Researcher: A phenylalanine in one of the target's loops offers its ring to a binder, beside a stretch of largely hydrophobic strands. The target is a bacterial DUF1934 domain-containing protein, and we start from a 91-residue minibinder.

Target: MTKDVLLSISGLQFAARDEEDVEPIEMITAGDYYKKNGKHYILYDEVMEGFDGNIKNVIKLTEDSLDITKKGISNVHMIFEKNRKNVSYYNTPFGSLLIGIDAKSVDIAETEDTIDVKVKYNLEVNYEHLADCSITMNIKSKESGNFTLS

Starting design: GPPSVEELKNKLRELFAKRPDPKEVREFLDFLEKEFPNGSPEFKEAIKKGYEKVDKIIENGNNYLTDDQNIIFLALLMRIIEILEEEEAKQ

A model of the two together, with the target as the first chain:
């Protein structure tokens, strides 16, 4: 993996529809990659439409867990681990939500130049089930997988 | 009469159990405004803020909420219902 990477993330939304107008929301962005003590770290920034400022993201990947920290307009630390329910506060400009994440599967596949992540989880808000969700994530070295506008 | 707080919470959960689009969020704001026309200043300000944010997304031609937008609107709508709940408890 190179230090400069392209991230493709889809399915971070809390709920999905199987109706005619549903398509995966895919975010593609540049990020910074680091490997430390056998763990993958990916840093990227988001600009949120309608708000002044941004959100700084830190993704941490191990063999079997996904950890996402968001700081800025909203603040949250989300942990996806099979066999463990993780609860965190999601702070927003309009209030805080108690988010419960019950990951059913966390699949992380690494090659020399890519990392592929698939997570399936149940989402709770304020201790009540809200939705069944999934995340698909691909991290690719810029040297081997140059981003092209098409 | 107007819907109970519990009915509002159930409708909100139903809306966000599926991925709402911006128009569906706006329709929920319309519903709340219609059912509570004599809402407090705090209620009306929260409704106004909701319209301001969702209308910017619609105006920009977006047919979907991002994950961060989705959670922000969920928090906003939950706050609006909480305002109604607090006001009911004072009576």
């Amino acid at each position: 993996m190179t230090k400069d990477v392209l991230l493709s993330i889809s399915g971070l939304q809390f709920a999905a529809r199987d109706e005619e107008d549903v398509e995966p929301i895919e975010m593609i962005t540049a990020g910074d990659y680091y490997k430390k003590n056998g763990k993958h770290y990916i840093l990227y920034d988001e600009v949120m439409e309608g708000f002044d400022g941004n959100i700084k993201n830190v993704i941490k990947l191990t063999e079997d867990s996904l950890d996402i920290t968001k700081k800025g307009i909203s603040n949250v630390h989300m942990i996806f681990e099979k066999n463990r329910k993780n609860v965190s506060y999601y702070n927003t400009p309009f209030g805080s939500l108690l988010i419960g994440i019950d990951a059913k599967s966390v699949d992380i596949a690494e090659t020399e130049d890519t990392i592929d992540v698939k997570v399936k989880y149940n989402l709770e808000v304020n201790y009540e089930h809200l939705a069944d969700c999934s995340i698909t994530m691909n991290i690719k070295s810029k040297e081997s997988g140059n981003f092209t506008l098409s | 009469g107007p819907p109970s707080v519990e009915e509002l919470k159930n409708k909100l959960r139903e809306l966000f159990a599926k991925r709402p689009d911006p128009k569906e969020v706006r329709e929920f704001l319309d519903f709340l405004e219609k059912e509570f026309p004599n809402g407090s200043p705090e209620f009306k300000e929260a409704i106004k803020k909701g319209y301001e944010k969702v209308d910017k997304i619609i105006e920009n031609g977006n047919n979907y909420l991002t994950d961060d937008q989705n959670i922000i609107f969920l928090a906003l709508l939950m706050r609006i219902i909480e305002i109604l709940e607090e006001e009911e408890a004072k009576q």

Modeller: That ring is the target's Phe94. All structures and effects here come from comparing computed models, and none is measured. Each trial is judged against the reference, the best design so far.

Researcher: The binder's Leu76, in helix 4, rests against that ring. What does L76V do?

Modeller: The ranking holds steady. Valine still reaches the target's Phe94, so a shorter hydrophobic side chain seems sufficient. The starting design remains the reference.

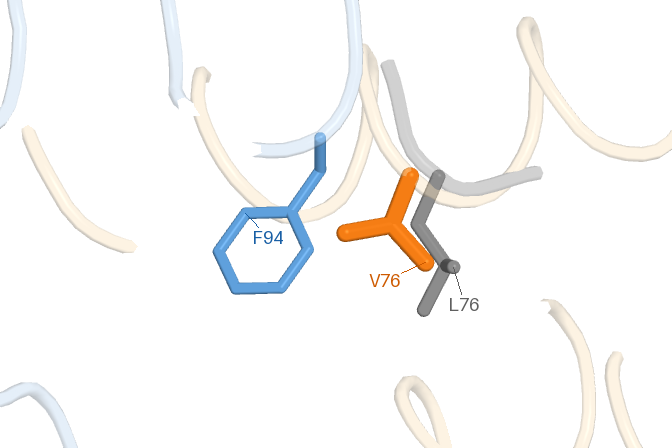
L76V beside the target's Phe94, with the old side chain gray, the new one orange and target residues blue. In every panel, a dashed line is a polar contact in that particular model; only those that persist from model to model count as bonds in the text.

Researcher: And L65F? This binder loop leucine only grazes the target's Ile25.

Modeller: No real change is predicted, so leucine stays. The larger ring remains just as peripheral.

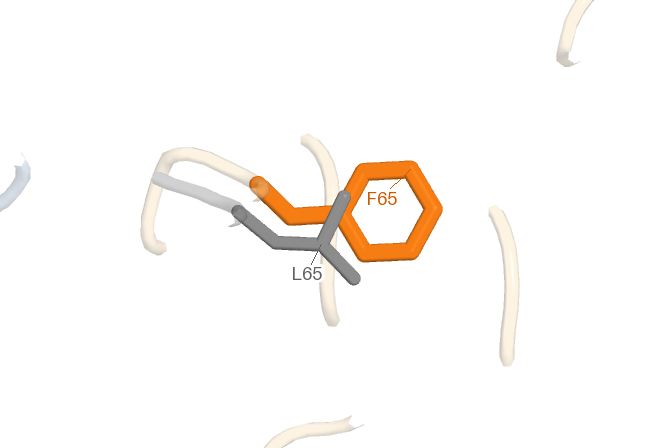
L65F, with no target residue near enough to be drawn.

Researcher: Arg13, in the binder's helix 1, lies against the target's Glu128 and forms a salt bridge with it. What about R13F?

Modeller: It is predicted to improve binding and becomes the reference. The salt bridge goes, but the ring contacts the target's Val125, Glu128, His129 and Leu130. Covering this partly hydrophobic surface is probably worth more than an ion pair competing with water. Contacts shift elsewhere too, with the binder's Ile71 leaving the target's Phe14 and its Ile72 leaving the target's Met48.

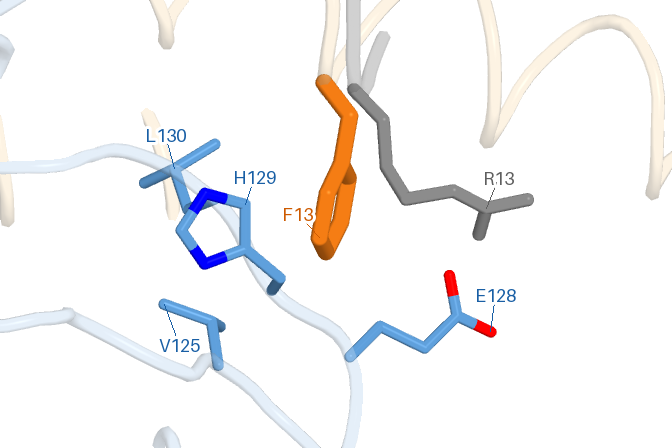
R13F with the target's Val125, Glu128, His129 and Leu130.

Researcher: Next come N70H and I71L together, in helix 4. The binder's Asn70 brushes the target's Gln13, and its Ile71 meets the target's Tyr90.

Modeller: The pair ranks level with the reference and is not kept. Histidine reaches the target's Phe14, while leucine retains Tyr90 and adds Leu97. Extra contacts alone do not guarantee a gain.

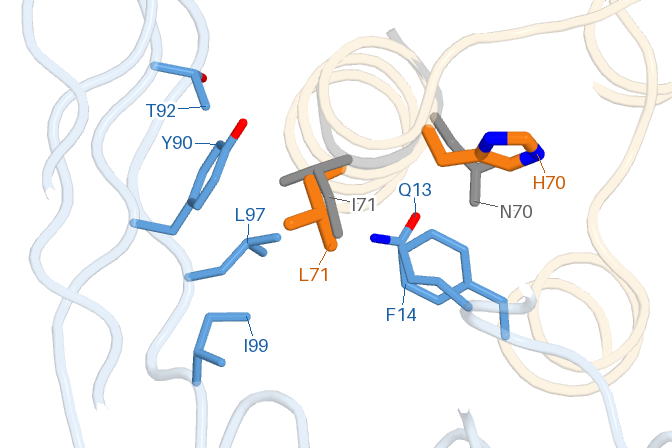
N70H and I71L near the target's Gln13, Phe14, Tyr90 and Leu97.

Researcher: The binder's Ile72, also in helix 4, nestles among the target's Phe51, Thr92, Pro93 and Phe94. How does I72V fare?

Modeller: It is computed to be neutral, so isoleucine stays. Valine loses the target's Pro93 but picks up Met48 and retains the rest, which may even things out.

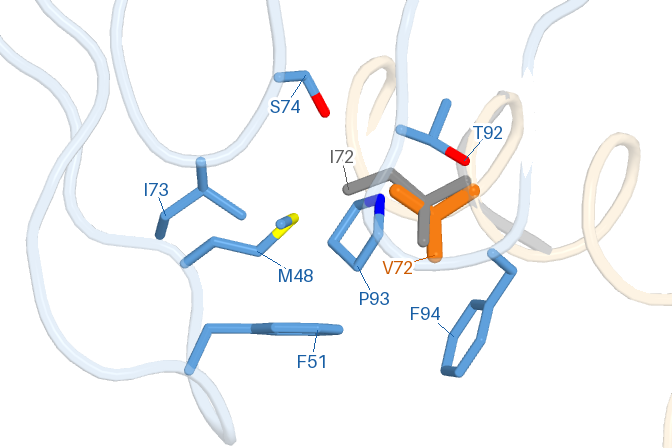
I72V among the target's Met48, Phe51, Thr92, Pro93 and Phe94.

Researcher: What of F16L in helix 1? The binder's Phe16 now has only a glancing contact with the target's Leu130.

Modeller: That is expected to hurt, and phenylalanine is retained. Leucine merely skims the target's Gln13, and the binder's Gln69 loses touch with the target's Met48. Such marginal contacts hardly explain the drop. The ring may help support the binder's own fold, but that is an inference.

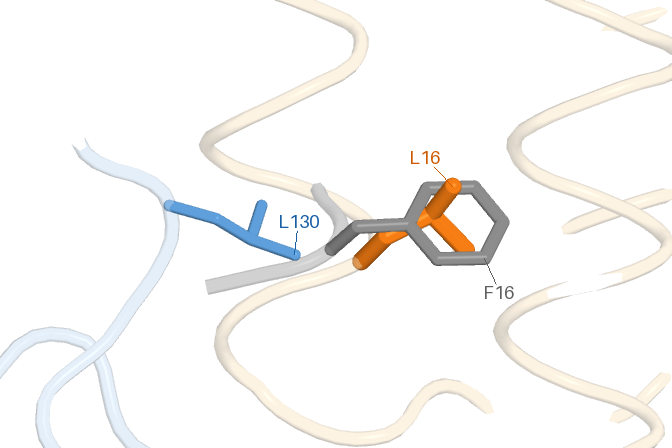
F16L near the target's Leu130.

Researcher: Back to the binder's Ile72, between the target's Phe51 and Phe94. What happens with I72H?

Modeller: It ranks about the same and is set aside. Histidine preserves the isoleucine's contacts, adds the target's Met48 and Ile73, and hydrogen bonds to the Ile73 backbone and Ser74. Those bonds may only repay the cost of taking a polar ring out of water.

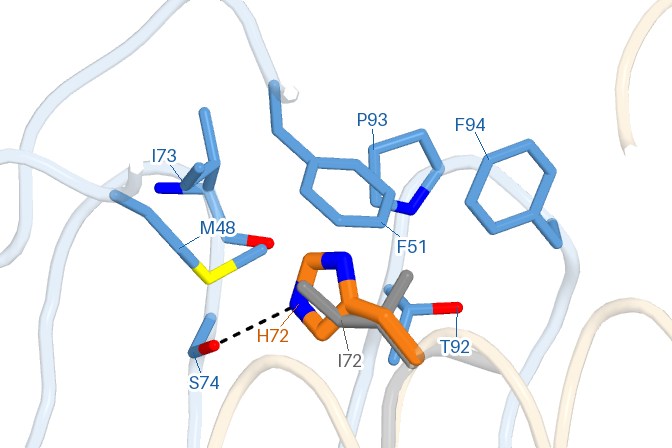
I72H with the target's Met48, Phe51, Ile73, Ser74 and Phe94.

Researcher: And I72L, replacing the same isoleucine in that pocket?

Modeller: Predicted binding is essentially unchanged, as is the reference. Leucine touches the target's Phe51, Thr92 and Phe94 but misses Pro93. All the variants tried here reach both aromatic rings, which may matter more than exact shape.

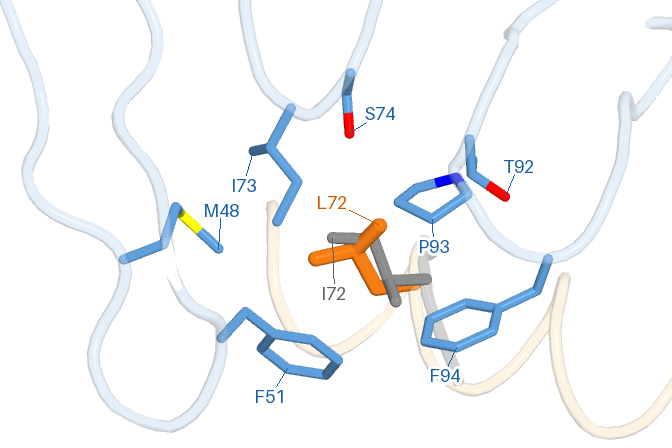
I72L among the target's Phe51, Thr92, Pro93 and Phe94.

Researcher: Now D68S with I71M, in helix 4. The binder's Asp68 contacts the target's Met48 and Ile55, forms a salt bridge with Lys70, hydrogen bonds to Tyr90 and sits close to the negative Glu46. The binder's Ile71 leans on that same tyrosine.

Modeller: Together they are computed to be favorable, and both join Phe13 in the new reference. Serine hydrogen bonds to the target's Glu46 and Lys70 and still touches Met48, while methionine keeps the Tyr90 contact. A neutral hydroxyl can both donate and accept hydrogen bonds, so it plausibly suits this mixed-charge spot by removing the repulsion with Glu46. Neither substitution is tested alone, though, so the credit belongs to the pair.

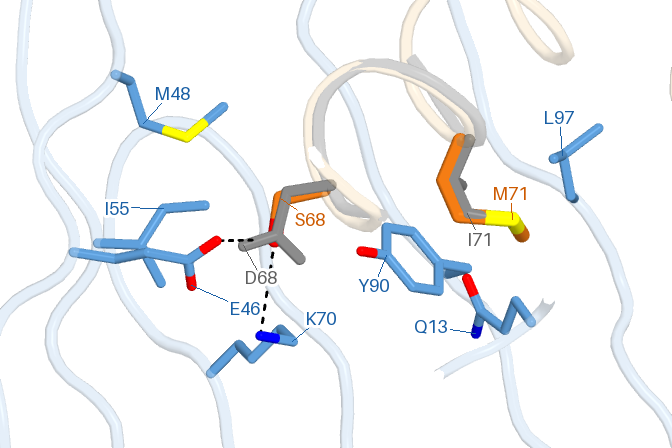
D68S and I71M with the target's Glu46, Met48, Lys70 and Tyr90.

Researcher: Further along helix 4, the binder's Met78 touches the target's Leu97. What does M78L do?

Modeller: It neither helps nor hurts in the prediction, so methionine remains. Leucine makes only faint contact with the target's Leu97, Val125 and Asn126, suggesting that a close fit here matters little.

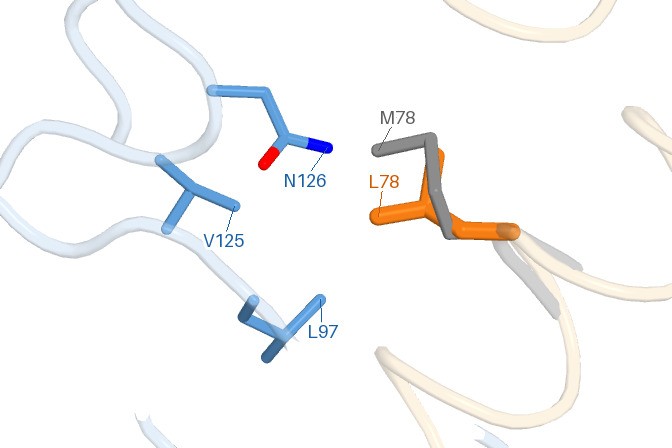
M78L near the target's Leu97, Val125 and Asn126.

Researcher: Its neighbor in the binder, Arg79, just grazes the target's Phe94. How about R79K?

Modeller: The result is a tie, and arginine stays. Lysine preserves both the positive charge and the slight contact, so little changes locally.

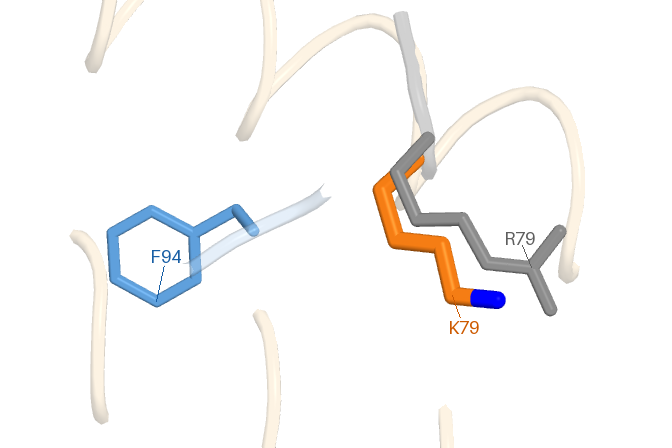
R79K near the target's Phe94.

Researcher: The binder's loop residue Arg19 lies against the target's Ile25. What follows from R19A?

Modeller: The ranking hardly moves, and alanine is not adopted. It contacts the target's Ala15 instead and makes a backbone hydrogen bond with Arg17. The long side chain appears dispensable.

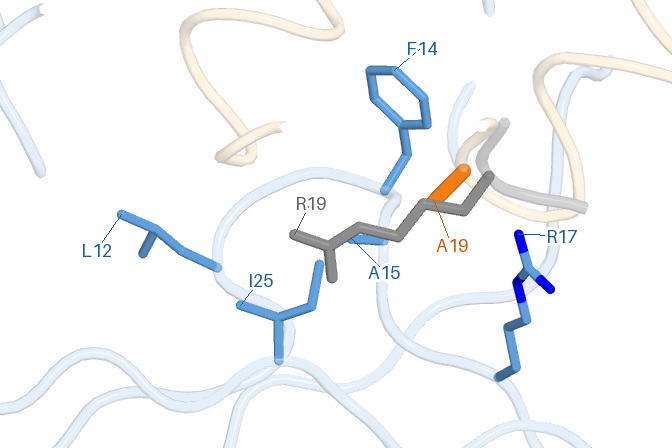
R19A with the target's Ala15, Arg17 and Ile25.

Researcher: Consider K18E with Y64W. The binder's Lys18, in helix 1, has no consistent target partner, and its loop residue Tyr64 rests on the target's Ile25.

Modeller: No net effect is computed, so neither is carried forward. Glutamate touches the target's Ala15 and engages Arg17 through a salt bridge and a backbone hydrogen bond, while tryptophan stays on Ile25. An ion pair at the rim may be too exposed to add much.

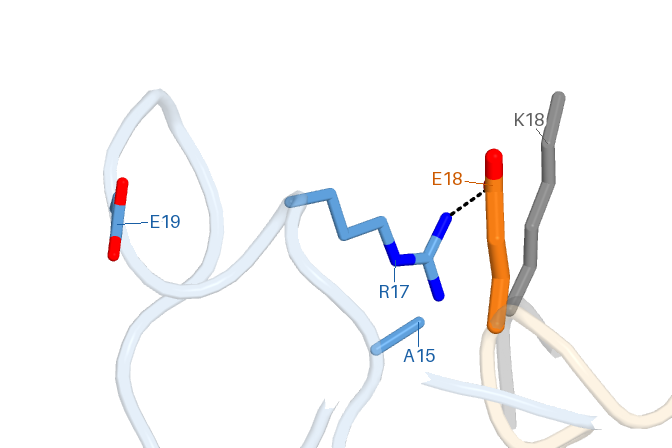
K18E near the target's Ala15, Arg17 and Glu19.

Researcher: What about Y64L with Q69M? The binder's Tyr64 meets the target's Ile25, and its Gln69, in helix 4, hydrogen bonds to the backbone of the target's Glu49.

Modeller: This pair also ranks alongside the reference, which stands. Leucine moves to the target's Pro24, and methionine exchanges the hydrogen bond for contact with Met48 and Phe51. The binder's Phe73 loses its own contact with Phe51, so gains and losses may cancel.

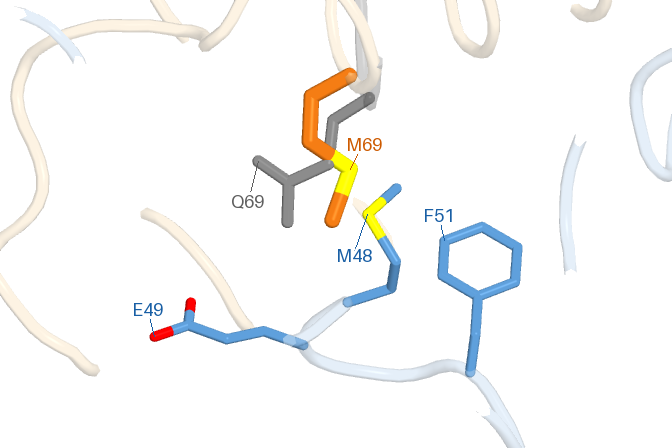
Q69M with the target's Met48, Glu49 and Phe51.

Researcher: And R19Q with M78A? The binder's Arg19 touches the target's Ile25, and its Met78 the target's Leu97.

Modeller: The predicted effect is negligible, and neither is kept. Glutamine contacts the target's Phe14 and forms a backbone hydrogen bond with Arg17, while alanine scarcely reaches Leu97. This fits the tolerance already seen at both positions.

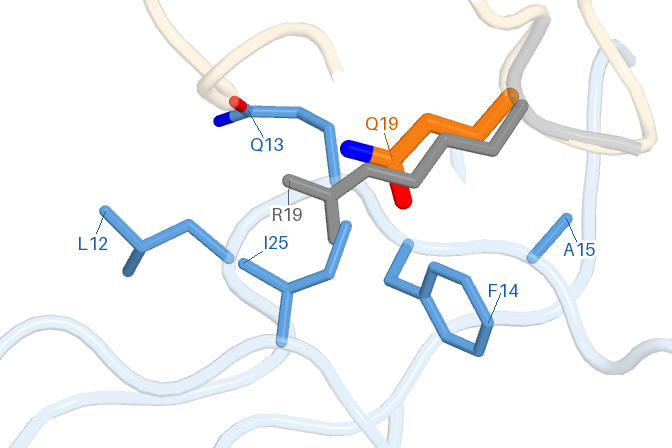
R19Q near the target's Phe14, Ala15 and Ile25.

Researcher: Which design comes out best overall?

Modeller: The one carrying R13F, D68S and I71M. It ranks far higher than the start, and its interface is predicted with confidence.

Final design: GPPSVEELKNKLFELFAKRPDPKEVREFLDFLEKEFPNGSPEFKEAIKKGYEKVDKIIENGNNYLTDSQNMIFLALLMRIIEILEEEEAKQ

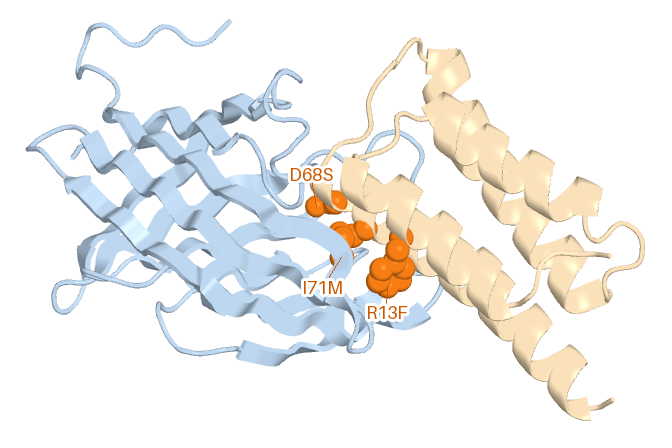
The final complex, with the target pale blue, the binder pale orange and side chains that differ from the start as orange spheres.

Researcher: So what does this target want from a binder?

Modeller: The predictions favor a largely hydrophobic helix 4 across the site. The binder's Ile72 and Phe73 meet the target's Phe51, its Ile72 and Leu76 meet Phe94, and its Leu74 and Ala75 cover Leu97. Position 72 accepts valine, leucine or histidine without gain. They also favor an aromatic ring at binder position 13, against the target's Val125 and Leu130, and a small neutral hydroxyl at 68, by the target's Glu46 and Lys70, paired with methionine at 71 against Tyr90.

They argue against replacing the binder's Phe16 with leucine, despite its slight contact, and, less certainly, against a negative charge beside the target's Glu46. Binder positions 18, 19, 64, 65, 78 and 79 tolerate the substitutions tried, but offer no predicted advantage.